# Nanobody mutations at the surface of a FecR domain protein

A phenylalanine on a β-strand, with charged residues and glycine-containing loops nearby, distinguishes this site on a FecR domain-containing protein from Verrucomicrobiales. The target sequence may represent one domain of that protein. The binder was a 118-residue nanobody, numbered sequentially along its chain.

Target: MKTATSTTLLSLLLLVGAHGDPLKSAKITQAVNEVQLFPEGSSARAAAIGDTISGATSVQTGRRSRSELTFTDNTVTRLGQNSVFSFRSGGRDMELTQGSILLQVPKSNGGATIRTATVTAAITGTTVMFEYSAGKWIKLITLEGTQKLFINGRKDPVLVPAGQMIVMHPNGQMVPNPVTIDIARLMATSALGGNGQFGPLSPKAEALIQETIDQQKQEKENGNLIPTFSVITGPGGRTGRGSILARTFPESHDSGGTQGP

Starting nanobody: QVQLQESGGGLVQAGGSLRLSCAASGTILRIIQMGWYRQAPGKEREFVATIFDDGVTSYADSVKGRFTISRDNAKNTVYLQMNSLKPEDTAVYYCAVLAVVRDVERYWGQGTQVTVSS

Predicted complex (target, then binder):
Amino acid sequence: MKTATSTTLLSLLLLVGAHGDPLKSAKITQAVNEVQLFPEGSSARAAAIGDTISGATSVQTGRRSRSELTFTDNTVTRLGQNSVFSFRSGGRDMELTQGSILLQVPKSNGGATIRTATVTAAITGTTVMFEYSAGKWIKLITLEGTQKLFINGRKDPVLVPAGQMIVMHPNGQMVPNPVTIDIARLMATSALGGNGQFGPLSPKAEALIQETIDQQKQEKENGNLIPTFSVITGPGGRTGRGSILARTFPESHDSGGTQGP
Amino acid sequence: QVQLQESGGGLVQAGGSLRLSCAASGTILRIIQMGWYRQAPGKEREFVATIFDDGVTSYADSVKGRFTISRDNAKNTVYLQMNSLKPEDTAVYYCAVLAVVRDVERYWGQGTQVTVSS
């Protein structure tokens, strides 16, 4: 049952090469249903709200489960259902190997990286959402700020400004241009969003995301914004029906699909 | 594959100055970010300052106005000018470089001791 998780945790532990790495604590600020912690050098345990975690750790969420971690540098990580997340270097270097994440990294803390399959995002002062569906796609969304996406084997990053998404195959062979998506709809319907099951993000993040939404006003009135469920770009395509958001993928911020008019 | 050479630490009186250097070498496609962290005994390593490849800098609140980060791109070297040093600045200072080799990786120096006597 937990064989794949143990392998992932062991691989992460073997890659931690720094002596006296800064052990910034992460605090579990939300945990709903099945949330398991896999700390380096310790037995797996269920997460409890208020737990403090030092050192490299893997976190897993089950079906209909979610978790929020807050690091001492005020980085906030929200995990959707069926997620496998790990971090080391005190939350500086993170990985999502399955599931979905919202990540908010303050500007004043030197930034962080998150790897999703063949893509590493370098993030500072930015709020992002990622989804990794193994064998199908990765979805990389910027809610506010700008992220730089570094694809394995390539020198130059792809810039993804606020309001935009890349959907690509996890193998990194084809990197499409970002597309502009309806952030207001995404935030209203995503379990990871501020109006969803987690409650609001920080006031600063909420204001910056609202600024993204405001800048999209003309495109939305003109019908030019793509709902996330309307993007048909994954290697496996889309097989679902066209209606929408809160009932199609309760823990997913994007379902793919086609946009009308 | 990436090696970091730190220098410039030492003992200094309160109110004094030190300049740290860190040179990155090896097979590097791109340096994304260079910076400094520090760790006092019994404490977590904390962020000090960073400089990105576009020249943007960021500082921890505790060092703003006293420390200045800069880089020499021709030498792949980052500097930390530390002025108005306080005993609270005593720590091991670590260079950190975020770079593209094949993948994106963060590299850490061995650390250099800074001791500020009162």
């Amino acid at each position: 049952m937990k064989t794949a998780t143990s392998t992932t945790l062991l691989s992460l532990l073997l890659l931690v090469g720094a002596h006296g790495d800064p052990l910034k604590s992460a605090k579990i600020t939300q945990a709903v249903n099945e949330v398991q912690l896999f700390p380096e050098g310790s037995s797996a345990r269920a997460a409890a709200i208020g737990d403090t975690i030092s050192g490299a750790t893997s976190v897993q969420t089950g079906r209909r489960s979610r978790s929020e971690l807050t690091f001492t540098d005020n980085t906030v990580t929200r995990l959707g259902q069926n997620s496998v997340f790990s971090f080391r270097s005190g939350g500086r270097d993170m990985e999502l190997t399955q599931g979905s994440i919202l990540l908010q990294v303050p500007k004043s803390n030197g930034g962080a990286t998150i790897r999703t399959a063949t893509v590493t995002a370098a993030i500072t002062g930015t709020t992002v959402m990622f989804e990794y569906s193994a064998g199908k796609w990765i979805k990389l969304i910027t809610l506010e700020g700008t992220q730089k996406l570094f694809i394995n084997g390539r020198k130059d990053p792809v810039l993804v400004p606020a309001g935009q998404m890349i959907v690509m195959h996890p193998n990194g062979q084809m990197v499409p241009n970002p597309v502009t998506i309806d952030i207001a709809r995404l935030m209203a319907t995503s379990a990871l969003g501020g109006n969803g099951q987690f409650g609001p993000l920080s006031p600063k993040a909420e204001a910056l995301i609202q600024e993204t939404i405001d800048q999209q006003k003309q495109e939305k009135e003109n019908g030019n914004l793509i709902p996330t469920f309307s993007v048909i770009t994954g290697p496996g395509g889309r097989t679902g029906r066209g209606s929408i958001l809160a009932r199609t993928f309760p823990e997913s911020h994007d379902s793919g699909g086609t946009q009308g008019p | 594959q990436v090696q970091l050479q730190e220098s410039g630490g030492g003992l200094v009186q309160a109110g004094g100055s030190l300049r740290l250097s860190c040179a990155a070498s090896g097979t590097i496609l791109r340096i994304i970010q260079m910076g400094w962290y520090r760790q006092a005994p019994g404490k977590e390593r904390e962020f000090v300052a960073t400089i990105f490849d576009d020249g943007v800098t960021s500082y921890a609140d505790s060092v703003k106005g006293r420390f200045t980060i800069s880089r020499d791109n021709a030498k792949n070297t980052v500097y930390l000018q530390m002025n108005s040093l306080k005993p609270e600045d005593t720590a091991v200072y670590y260079c950190a470089v975020l770079a593209v080799v094949r993948d994106v990786e963060r590299y850490w120096g061995q650390g250099t001791q800074v001791t500020v006597s009162s």

All structures and outcomes described here were computed, and none was confirmed by experiment.

In the starting model, the target's Phe150 was covered by nanobody Ile32 from CDR1 and Val100 and Val104 from CDR3. Nanobody Arg30, Asp53 and Arg106 formed salt bridges with target Asp156, Lys148 and Asp93, respectively. Each design carried nanobody mutations added to the parent, meaning the best design up to that point.

## CDR1, CDR2 and the target's loops

The design with L29E and Y59F underperformed the parent in silico. Position 29 grazed target Lys155 before and after, with no salt bridge from the new glutamate, and position 59 remained in slight contact with target Ser108. The pose shifted, however, and framework Arg45 lost its hold on the target's Gly20–Pro22 loop. A new hydrogen bond from nanobody Glu44 to the target Lys24 backbone apparently did not compensate.

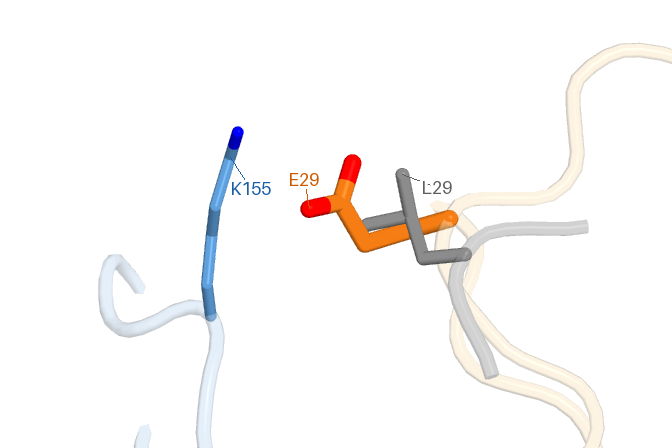
L29E near target Lys155, with the old side chain in gray, the new one in orange and the target in blue. The close-ups each come from a single predicted structure, whose polar contacts are dashed; only those that persist from model to model count as bonds in the text.

With Q33F and T57A, predicted binding was much weaker. Gln33 in CDR1 had hydrogen-bonded to the backbone of target Gly110, which a phenylalanine side chain cannot do, and Phe33 found no steady contact. Nanobody Arg45 and Ser58 also lost hydrogen bonds. Position 57 had no stable partner in either form, making Q33F the likelier cause.

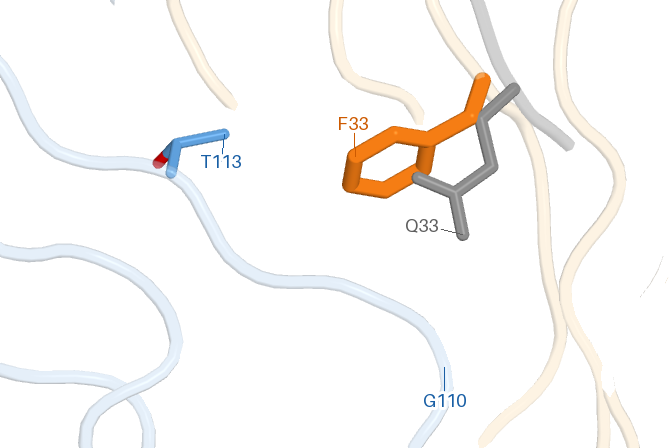
Q33F with target Gly110 and Thr113.

R30Y, L98I and R102T together underperformed by a wide margin in silico, and the complex could not be modelled reliably. In the parent, Arg30 had paired with target Asp156, Leu98 had rested on target Thr113, and the Arg102 backbone had bonded to that of target Gly153. Tyrosine cannot preserve the salt bridge, but the three effects were inseparable.

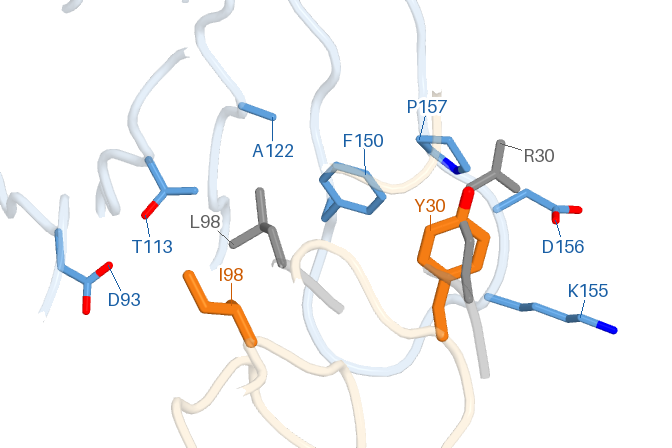
R30Y and L98I with target residues including Thr113, Lys155 and Asp156.

Two CDR2 mutations, T50I and S58I, gave far weaker predicted binding. Ile50 pressed against target Gly110, which threonine had only brushed. Ile58 traded serine's hydrogen bond to the target Lys107 backbone for packing against target Ser108 and Thr124. Nanobody Gln33 and Arg45 lost their hydrogen bonds too, suggesting that added hydrophobic bulk here displaced useful polar contacts.

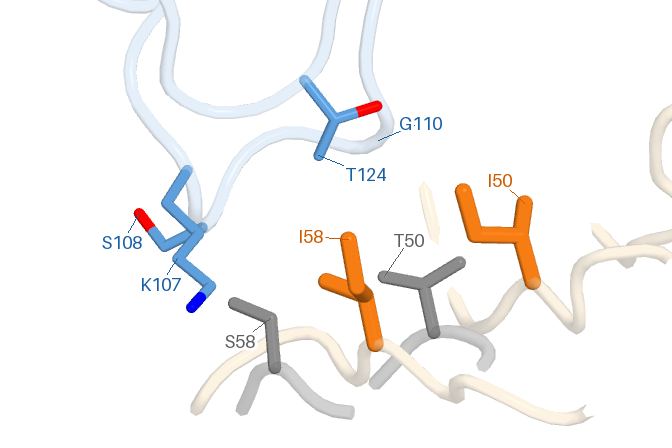
S58I and T50I with target Lys107, Ser108, Gly110 and Thr124.

## CDR3 and the target's strands

A design combining L29F, Y59F and V104R fell far below the parent in silico and had no trustworthy pose. Leu29 and Tyr59 had been peripheral, whereas Val104 had sat against target Thr120 and Phe150. A long, charged arginine plausibly suited that small nonpolar contact poorly.

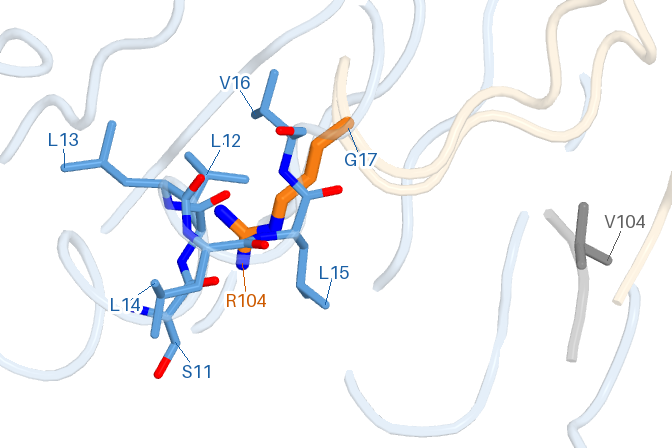
V104R laid onto the parent's pose, with target residues Ser11 to Gly17.

The design carrying Y59N, R102H and D103H outperformed the parent in silico. His102 kept the backbone hydrogen bond to target Gly153 and added packing against target Asn152. His103 lay lightly against target Arg115 and Asn152, Asn59 stayed marginal, and nanobody Ser58 lost its hydrogen bond. The added packing may explain the gain, although no mutation was isolated. This design became the parent.

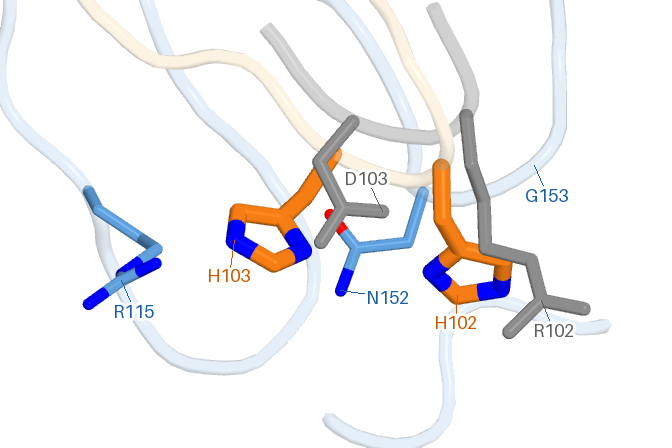
R102H and D103H with target Arg115, Asn152 and Gly153.

Predicted binding dropped sharply with I32W, T50Q and L98Y. Trp32 reached beyond target Phe150 to Gly111, Ala122, Ile123 and Lys148, while Gln50 and Tyr98 hydrogen-bonded to the backbones of target Gly110 and Arg92, respectively. Yet the pose moved, nanobody Gln33 lost its hydrogen bond, Arg106 lost its salt bridge, and Arg30 approached the like-charged target Lys148. The larger side chains seemed to gain contacts at the expense of the overall fit.

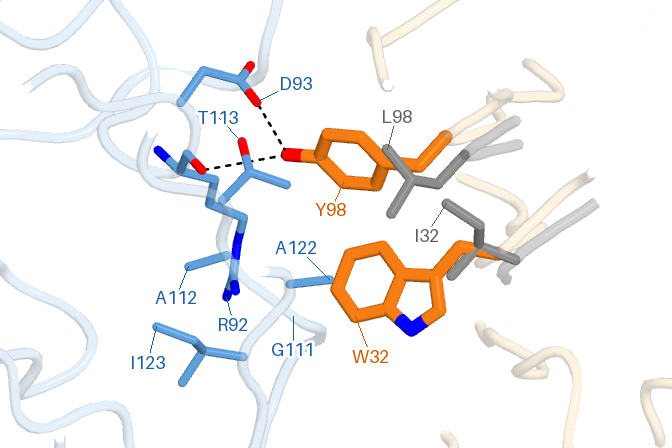
I32W and L98Y with target residues including Arg92, Thr113, Ala122 and Ile123.

F52L, S58T and E105A produced a design that underperformed heavily in silico, with an uncertain binding mode. The aromatic ring of Phe52 had lain against target Thr124, while Ser58 and Glu105 had made little or no contact. Losing the ring is a possible explanation.

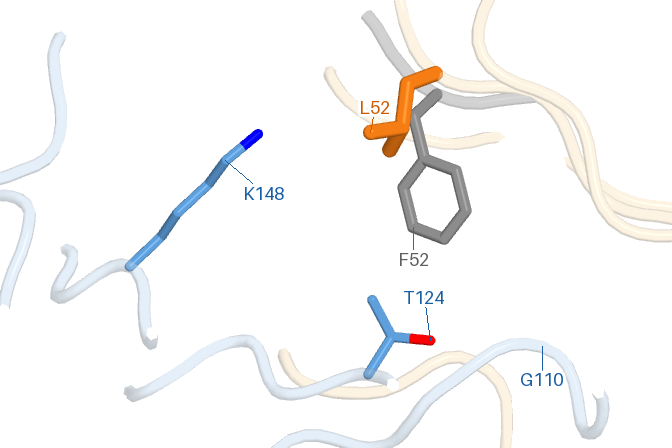
F52L laid onto the parent's pose, with target Gly110, Thr124 and Lys148.

For L29A with L98F, predicted binding was far weaker and no dependable pose emerged. Leu29 had only skimmed target Gly153 and Lys155, so suspicion fell on position 98, where a rigid ring may fit target Thr113 less well than leucine.

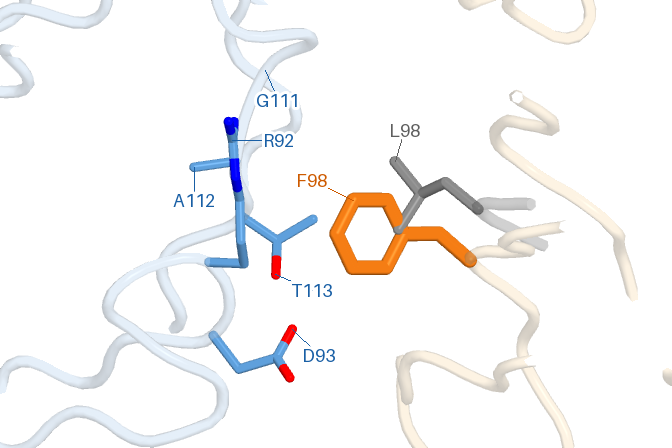
L98F with target residues including Arg92, Asp93 and Thr113.

## Contacts near the target's Asn109 and Arg115

With S58D and H103R, predicted binding was stronger. Asp58 hydrogen-bonded to the backbone of target Asn109, where serine had only grazed the loop; a carboxylate is a good acceptor for backbone NH groups. Arg103 packed against target Arg115 more fully than histidine had. Their like charges would ordinarily repel, although arginine side chains can stack. Credit could not be divided, and both mutations passed into the new parent.

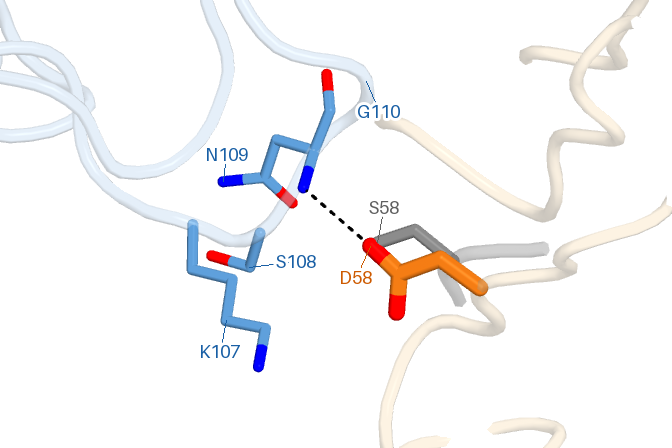
S58D with the target loop from Lys107 to Gly110.

R30S with R103D underperformed markedly in silico and left the pose unresolved. Serine could not maintain Arg30's salt bridge to target Asp156, and aspartate removed the long side chain that had lain against target Arg115. Offering Arg115 an opposite charge did not rescue the design.

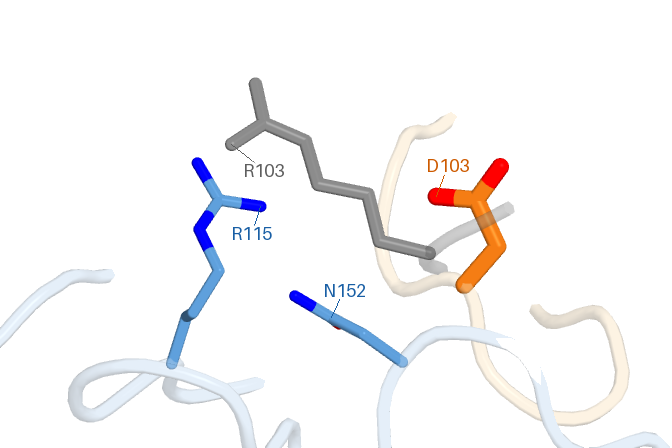
R103D laid onto the parent's pose, with target Arg115 and Asn152.

D58S, H102R and R103D restored three starting residues, and predicted binding became much weaker. Ser58 lost the hydrogen bond to target Asn109, Arg102 kept its backbone bond but lost the packing on target Asn152, and Asp103 scarcely reached target Arg115. Only Y59N remained, so that mutation alone did not account for the parent's advantage.

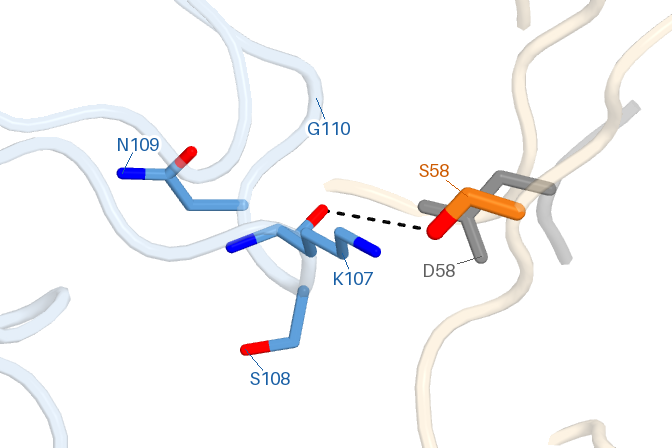
D58S with target Lys107, Ser108, Asn109 and Gly110.

## The target's Phe150 and its surroundings

The CDR3 mutations L98H, H102M and V104H greatly weakened predicted binding, and the nanobody could not be placed with confidence. Polar rings replaced the aliphatic side chains that had met target Thr113, Thr120 and Phe150, and methionine replaced the ring beside target Asn152. Any of these could have contributed.

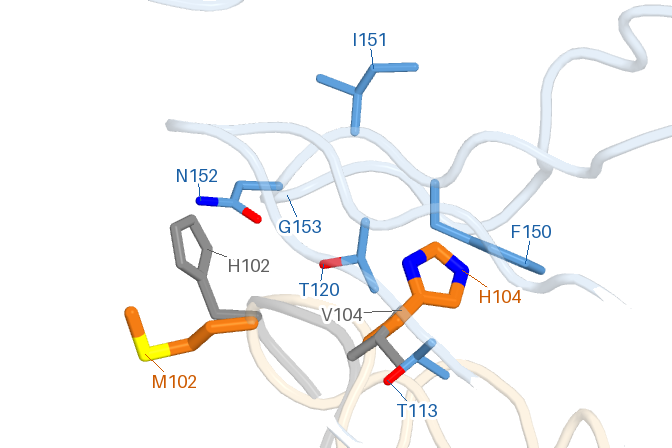
V104H and H102M laid onto the parent's pose, with target residues including Thr120, Phe150 and Asn152.

A design with R30Q, Q33E and R106Y fared far worse than the parent in silico, again without a reliable model. It removed the arginines paired with target Asp156 and Asp93. It also replaced the amide bonded to target Gly110 with a carboxylate, which normally cannot donate a hydrogen bond.

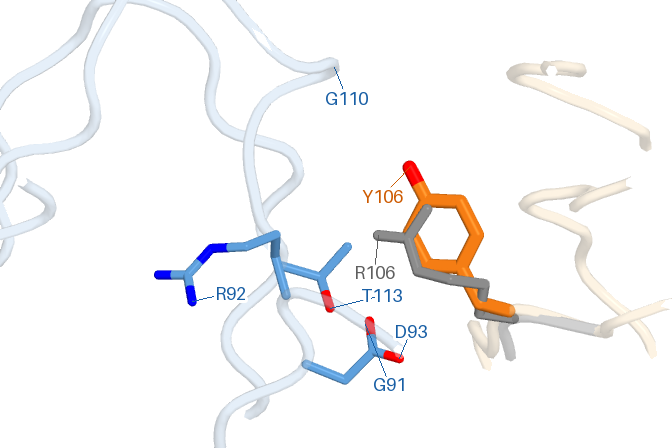
R106Y laid onto the parent's pose, with target residues including Arg92 and Asp93.

L98F, V100Y and V104Q likewise gave much weaker predicted binding and no convincing pose. Both valines that had covered target Phe150 became larger and more polar, and the leucine on target Thr113 became aromatic. The result was consistent with a preference for compact aliphatic groups on these strands.

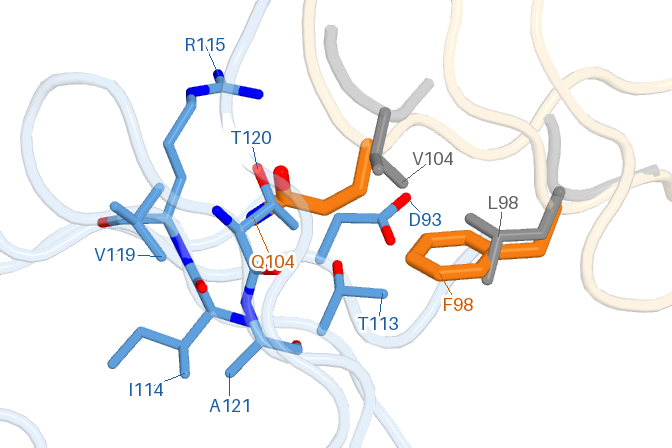
V104Q and L98F laid onto the parent's pose, with target residues including Thr113, Arg115 and Thr120.

Pairing L29F with L98A led to substantial underperformance in silico. Phe29 packed against target Arg154 and Lys155, which leucine had only brushed, but Ala98 no longer reached target Thr113. The pose shifted and, despite some new contacts, nanobody Val100 left target Phe150 and Asp58 lost its hydrogen bond. Extra contact at the rim apparently could not replace the leucine's packing.

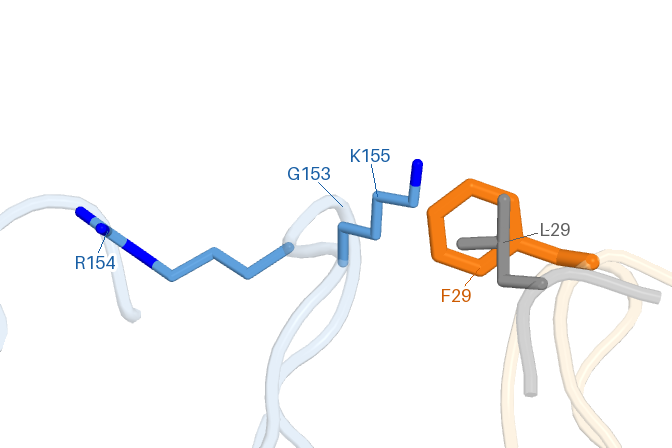
L29F with target Gly153, Arg154 and Lys155.

I32L with V100I left predicted binding essentially unchanged. Both residues stayed on target Phe150, and Ile100 also reached target Lys155. Nanobody Arg30 gained a hydrogen bond to that lysine's backbone while Asp53 lost its salt bridge, changes that may have offset each other. The parent was retained.

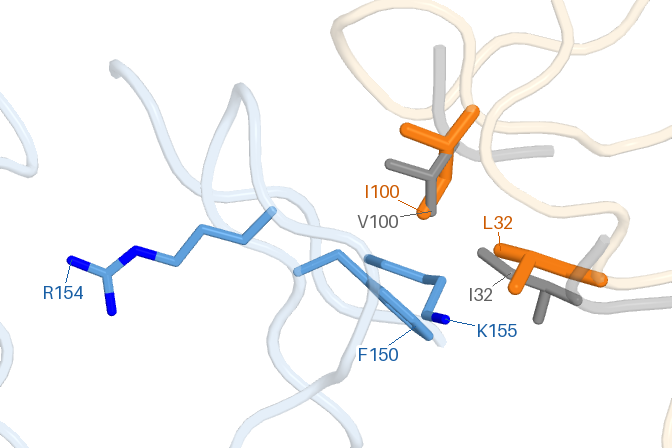
V100I and I32L with target Phe150, Arg154 and Lys155.

## The resulting interface

The best design overall carried S58D, Y59N, R102H and D103R relative to the start. It outperformed the starting nanobody in silico, and its interface was predicted with confidence.

Final nanobody: QVQLQESGGGLVQAGGSLRLSCAASGTILRIIQMGWYRQAPGKEREFVATIFDDGVTDNADSVKGRFTISRDNAKNTVYLQMNSLKPEDTAVYYCAVLAVVHRVERYWGQGTQVTVSS

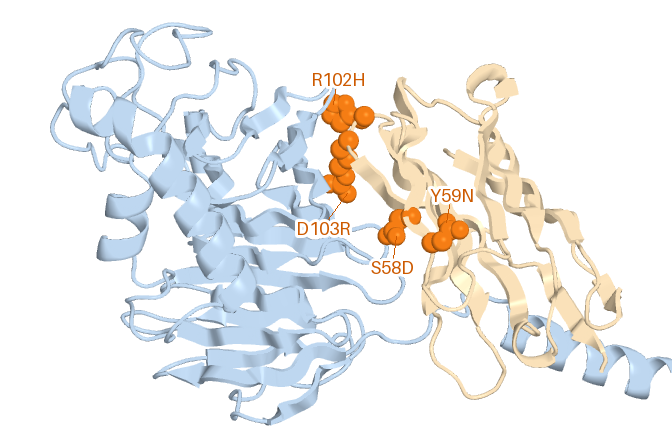
The final complex, with the target in pale blue, the nanobody in pale orange and the side chains that differ from the start as orange spheres.

The predictions favored aliphatic side chains at nanobody positions 32, 100 and 104 over target Phe150, with conservative exchanges tolerated at 32 and 100. They also favored Leu98 on target Thr113: every design that replaced it did far worse, though always with other mutations present.

Around this core, the favored models kept nanobody Arg30 and Arg106 opposite target Asp156 and Asp93. They bonded to the target's loop backbones through Gln33, Asp58, framework Arg45 and the main chain at position 102, and they placed His102 against target Asn152 and Arg103 against target Arg115.

The predictions argued against aromatic, polar or truncated replacements in the core, hydrophobic bulk in place of the loop hydrogen bonds, and removal of the salt-bridging arginines. Because mutations came in groups, these preferences remain inferences, but added contacts tended to help only when the existing pose was preserved.